Reading the interface of a minibinder against a folate enzyme

The target is 5-formyltetrahydrofolate cyclo-ligase from Bacillales: MNEQSNGNPFDKAALRKAMTKLRDGISSEERSVRSAAACRYVSEWMKEQEVESFMCYVPFRSELDTRTLVEWGWETGREVIVPKCYPADRSMTLHKLDSWSGLKAGAYGIMEPDPIECPPLPDAYVPKLVITPGLAFDSKGGRLGYGGGYYDRFAERLRNERGEASQLVKWFGIAFEDQLVEEIPMQAHDKRMNGIVTELMVRVWSDGNGTDAF

The starting design is a minibinder of 73 residues: NKILFEFQAFISPNFLDKVHQIGKEIEKIGKESGKNNKFAEKLQEKVFKLARKIRKLMFKIYRKVKKFLEKLQ

Predicted complex (target, then binder):
Amino acid sequence: MNEQSNGNPFDKAALRKAMTKLRDGISSEERSVRSAAACRYVSEWMKEQEVESFMCYVPFRSELDTRTLVEWGWETGREVIVPKCYPADRSMTLHKLDSWSGLKAGAYGIMEPDPIECPPLPDAYVPKLVITPGLAFDSKGGRLGYGGGYYDRFAERLRNERGEASQLVKWFGIAFEDQLVEEIPMQAHDKRMNGIVTELMVRVWSDGNGTDAF
Amino acid sequence: NKILFEFQAFISPNFLDKVHQIGKEIEKIGKESGKNNKFAEKLQEKVFKLARKIRKLMFKIYRKVKKFLEKLQ
Repeated sequence: MNEQSNGNPFDKAALRKAMTKLRDGISSEERSVRSAAACRYVSEWMKEQEVESFMCYVPFRSELDTRTLVEWGWETGREVIVPKCYPADRSMTLHKLDSWSGLKAGAYGIMEPDPIECPPLPDAYVPKLVITPGLAFDSKGGRLGYGGGYYDRFAERLRNERGEASQLVKWFGIAFEDQLVEEIPMQAHDKRMNGIVTELMVRVWSDGNGTDAF
Repeated sequence: NKILFEFQAFISPNFLDKVHQIGKEIEKIGKESGKNNKFAEKLQEKVFKLARKIRKLMFKIYRKVKKFLEKLQ
């Protein structure tokens, strides 16, 4: 008898609800302290790896607060790239953000780049590092997103339009330790992370080719 | 006041930094041994899980002590 969990939509919906409650339960004090630690550790990793440009979300609700990472990017002369979401087709455009004043309330009430003040980067642009939000992550690069598929579609677009160059992009989940789970149901089109950042660690999987683990 | 101050060691970023450094040392030992980075990763995961449980417990105790002290005022 062979039974396979292949990302049953009901399983994902229940997991999203549970993980949302878990993340919302983290106090504002702990969110601040733990977010600052995670941001510090990934910034140290970026310095060591000479990463001069990165894509990062603008934090919303109970997400890990990435604001100190964005500010660190500016203070050190790095390019900070942020997305703007388009709900009609679940697409994103990328924008180089130079200050908080470049943001305007947009889709879902999230602060997003204003395209008039901050024109989108060319479609050919390929980020070197993507700091990726999510509700849960596992140790095999699994990611549970919010259900809109924005990051998965963005990854697919990069693969389709940029081919092998898209494989050089590093995708780091960033989350609290509480959001690490044993296994996330993943489908073939779901984008896997190359690493994970928490308030305790930066872990990079050097080989995304499915190396067997024992 | 003095009691609450002693708990700051467990809820401060310094505790997180110390656990992070322990994790980095485990990773370094695994690479230098040449044996199997997987064993080092599993040990690191166990250390992180334990550290998170300890910190969470200390926060629960801290909140209870704080509430109790506030009721005495």

The site on the target includes a helix bearing Glu30, Val33, Arg34, Arg40 and Tyr41, the acidic pair Glu177 and Asp178, and a loop and strand running from Glu199 to Arg203. The binder faces it with two helices. All the structures and binding effects here come from computation, not from measurement.

What happens when histidine 20, in the binder's first helix, changes to methionine? The change is predicted to be strongly deleterious, and the starting design remains the running best. His20 rests against the target's Tyr41 and Leu200 and hydrogen-bonds to the Leu200 backbone. The variant has no reliable placement, plausibly because methionine cannot supply that bond.

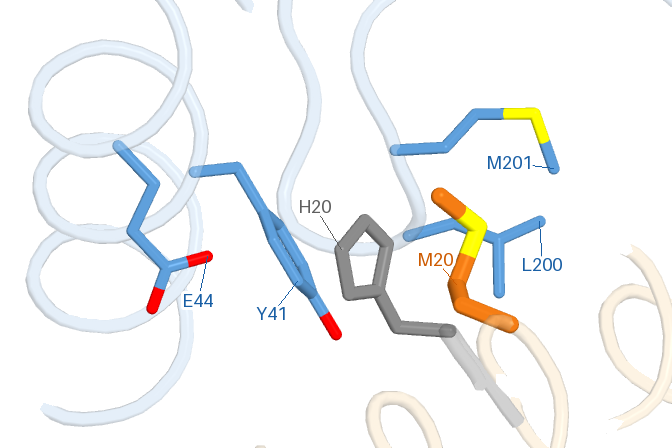
Histidine 20 to methionine near the target's Tyr41 and Leu200, with the old side chain gray, the new one orange and target residues blue. Here and below, any dashes link polar atoms that lie close in one sampled model; the text counts only contacts that most of the models share.

How does glutamate 45 to leucine, in the second helix, fare? It is predicted to be neutral and is not kept. Glu45 forms a salt bridge with the target's Arg203, which leucine only grazes, so that bridge appears dispensable.

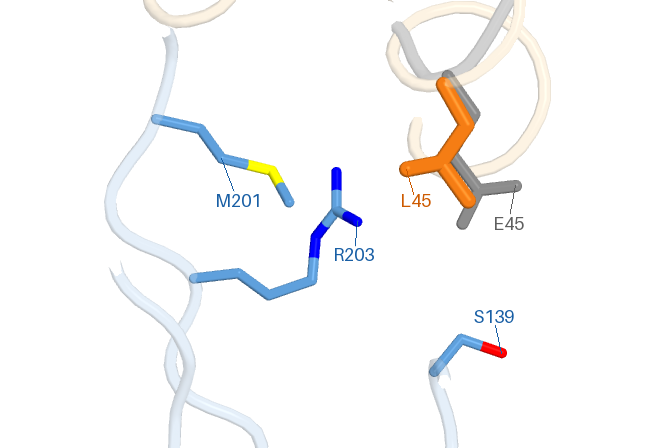
Glutamate 45 to leucine beside the target's Met201 and Arg203.

What about glutamate 41 to lysine, one turn earlier? This is predicted to be beneficial and becomes the running best. Glu41 hardly reaches the target's Arg203, whereas lysine forms a salt bridge with the target's Asp212 and lies against Phe214. A long, positive side chain seems to suit this acidic and aromatic tail. The binder's Gln44 loses its hydrogen bond to Arg203, but it and Glu27 now pack against the target's Met201.

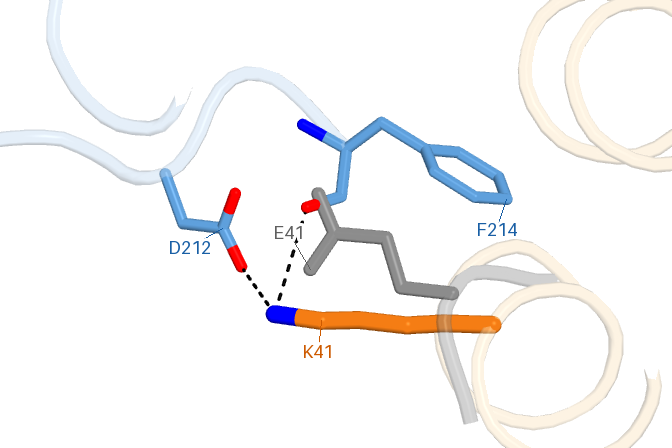
Glutamate 41 to lysine with the target's Asp212 and Phe214.

Can lysine 24, in the first helix, change to arginine? The predicted effect is severely deleterious, so lysine stays. Lys24 pairs with the target's Glu48 and leans on Met201, while the variant finds no dependable binding position. Since the charge is preserved, arginine's broader tip may be the difficulty.

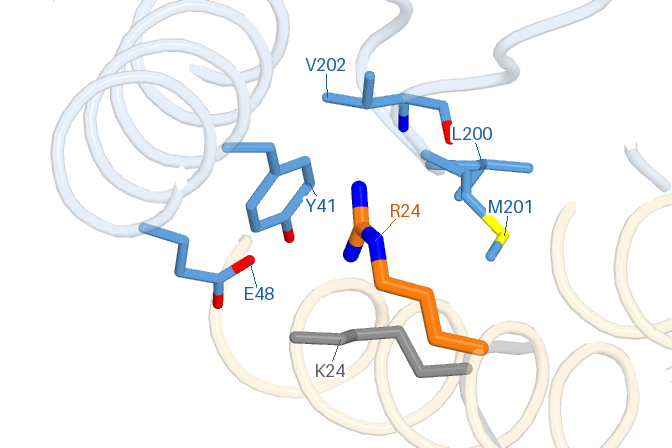
Lysine 24 to arginine near the target's Glu48 and Met201.

What follows from proline 13 to serine, also in the first helix? The prediction is beneficial, and this trial supplies the new running best. Proline packs against the target's Val33, which serine only brushes, and other contacts lapse, including the bridge from the binder's Glu45 to the target's Arg203. The contacts do not explain the gain, though removing proline may ease the helical backbone.

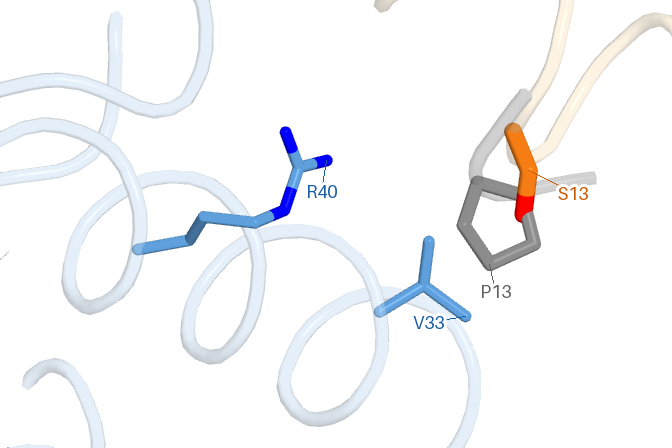
Proline 13 to serine with the target's Val33 and Arg40.

How does the second helix respond to phenylalanine 48 to asparagine? The change is predicted to be highly deleterious and is dropped. Phe48 sits against the target's Leu200, Met201 and Arg203. A small polar amide probably cannot cover this largely greasy patch, and no convincing complex emerges.

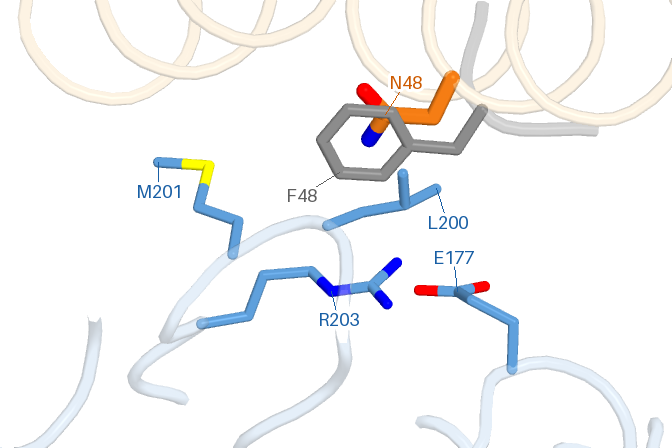
Phenylalanine 48 to asparagine facing the target's Leu200, Met201 and Arg203.

What does arginine 52 to glutamine do, a turn further along? It is predicted to be neutral, leaving the running best in place. Arg52 touches the target's Glu177 and forms a salt bridge with Asp178. Glutamine keeps only the Glu177 contact, but the binder's Lys56 takes up a bridge to Asp178, which may compensate.

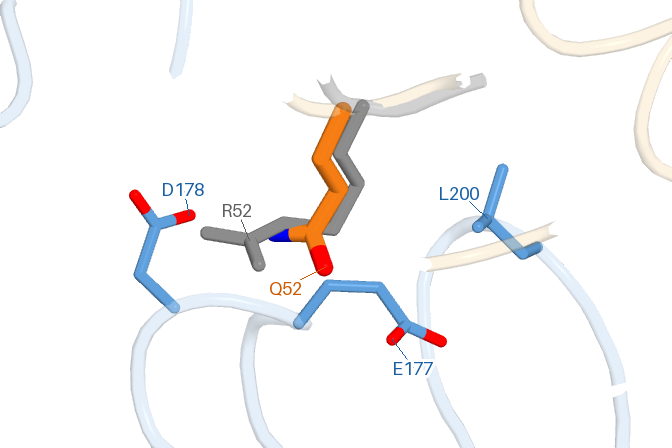
Arginine 52 to glutamine beside the target's Glu177 and Asp178.

What is the effect of glycine 23 to valine, in the first helix? It is predicted to be strongly deleterious, and glycine is retained. Gly23 lightly touches the target's Met201, and the valine variant cannot be placed with confidence. A branched side chain may crowd a spot where the two proteins come close.

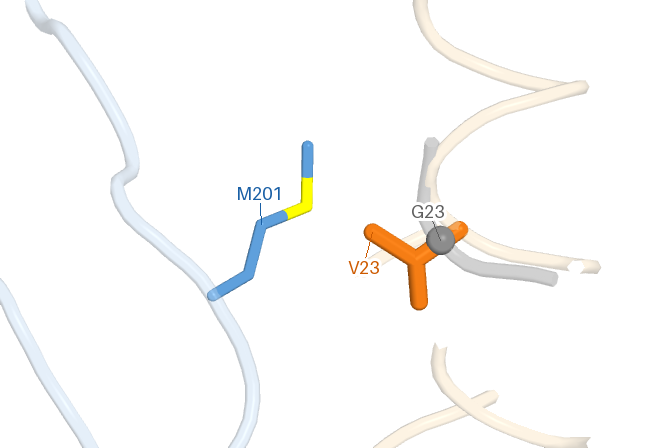
Glycine 23 to valine next to the target's Met201.

Returning to the second helix, how does arginine 52 to tyrosine fare? The prediction is sharply deleterious, so it is set aside. The contacts with the target's Glu177 and Asp178 give way to an unreliable placement. Glutamine is tolerated here, so lost charge alone is an unlikely cause; the rigid, bulky ring may fit poorly.

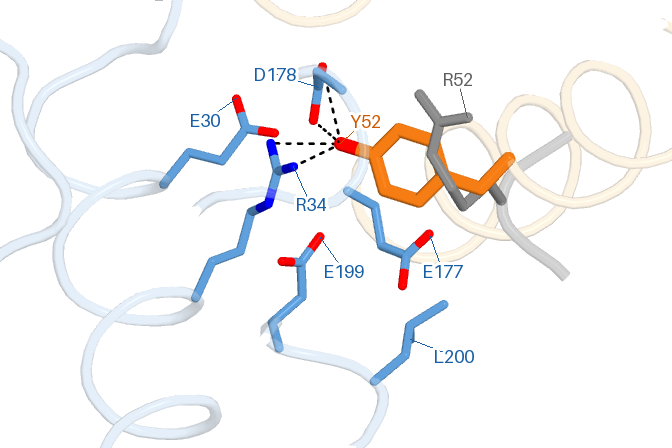
Arginine 52 to tyrosine near the target's Glu177, Asp178 and Leu200.

And lysine 24 to proline, in the first helix? This is predicted to be severely deleterious and is discarded. In the running best, Lys24 lies against the target's Met201, while the variant has no trustworthy bound position. Proline removes the long side chain and probably distorts the helix.

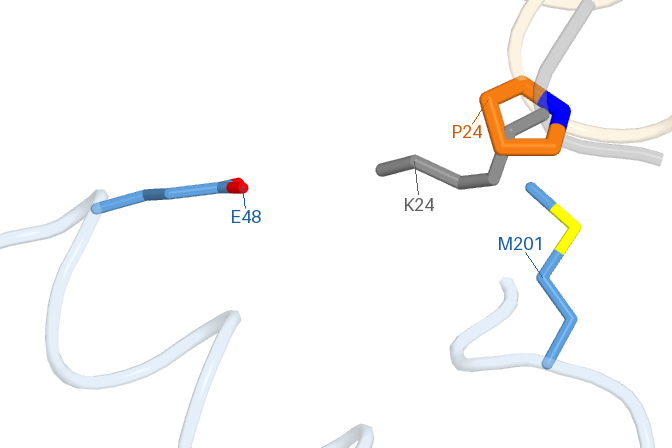
Lysine 24 to proline with the target's Glu48 and Met201.

What comes of lysine 41 to tyrosine, in the second helix? The predicted effect is neutral, and lysine stays. By now Lys41 packs against the target's Phe214 without its earlier salt bridge, and tyrosine packs there too. That shared contact may matter more than positive charge.

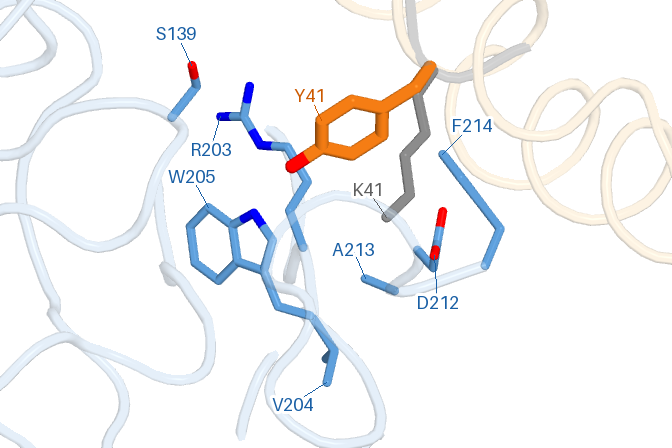
Lysine 41 to tyrosine near the target's Asp212 and Phe214.

How does nearby glutamate 45 to arginine compare? It is predicted to be deleterious and is not adopted. Glu45 now just skims the target's Ser139. Arginine reaches the target's Phe214, but the binder's Glu27, Lys31 and Asn37 lose their contacts with that ring, and its Arg52 approaches the target's like-charged Arg34. As leucine is tolerated, the cost probably comes from this rearrangement more than from losing glutamate.

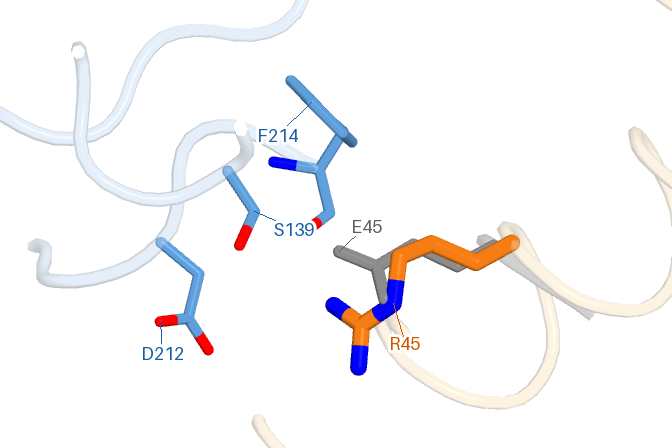
Glutamate 45 to arginine with the target's Ser139, Asp212 and Phe214.

What happens with phenylalanine 48 to methionine, in the same helix? A large deleterious effect is predicted, so phenylalanine remains. No credible complex replaces its packing against the target's Leu200, Met201 and Arg203. Taken with the asparagine trial, this suggests the patch needs the ring's broad, flat shape as well as hydrophobicity.

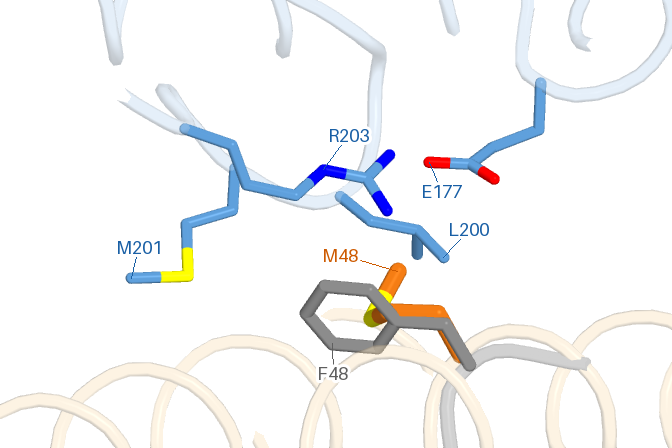
Phenylalanine 48 to methionine facing the target's Leu200, Met201 and Arg203.

What about asparagine 37 to serine, near the start of the second helix? It is predicted to be neutral, and the running best stands. Asn37 rests on the target's Phe214, which the shorter serine scarcely reaches, so this contact seems to contribute little.

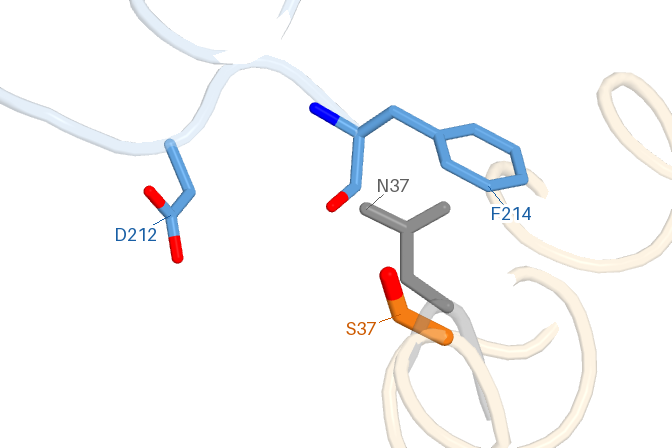
Asparagine 37 to serine beside the target's Asp212 and Phe214.

What does glutamine 8 to tyrosine do, early in the first helix? The change is predicted to be strongly beneficial and is carried forward. Gln8 hydrogen-bonds to the target's Glu29, while tyrosine only grazes Glu30 and Val33. However, the binder's Phe5 now packs against the target's Glu29, and its Leu16 against Arg34 and Ala37, although Lys24 and Arg52 lose some packing. The gain may come from better seating along the target helix, since tyrosine's own contacts do not explain it.

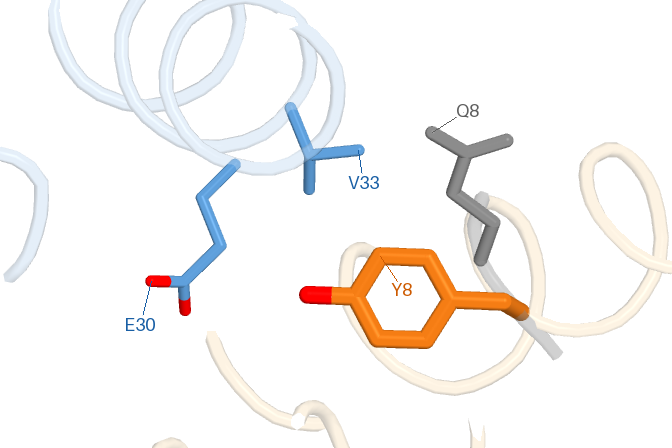
Glutamine 8 to tyrosine with the target's Glu30 and Val33.

The overall best design combines glutamate 41 to lysine, proline 13 to serine and glutamine 8 to tyrosine, and is predicted to bind far better than the start, with a confidently modelled interface: NKILFEFYAFISSNFLDKVHQIGKEIEKIGKESGKNNKFAKKLQEKVFKLARKIRKLMFKIYRKVKKFLEKLQ

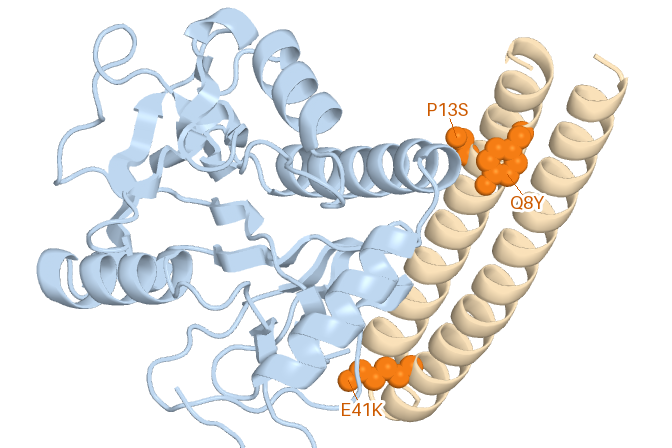
The final complex, with the target pale blue, the binder pale orange and side chains that differ from the start as orange spheres.

For this target, the predictions favor a binder centered on the target's Leu200 and Met201, with aromatic Phe48 covering them, His20 hydrogen-bonding to the Leu200 backbone, tiny Gly23 leaving room, and Lys24 reaching the target's Glu44 and Glu48. Along the target helix, the binder's Phe5, Leu16 and Phe59 provide hydrophobic packing and Asp17 pairs with the target's Arg40, though none of these is varied.

The predictions also favor tyrosine at binder position 8, serine over proline at 13, and lysine or tyrosine at 41 to lie against the target's Phe214. Positions 37, 45 and 52 accept some substitution. The choices to avoid are methionine at 20, valine at 23, arginine or proline at 24, arginine at 45, asparagine or methionine at 48, and tyrosine at 52.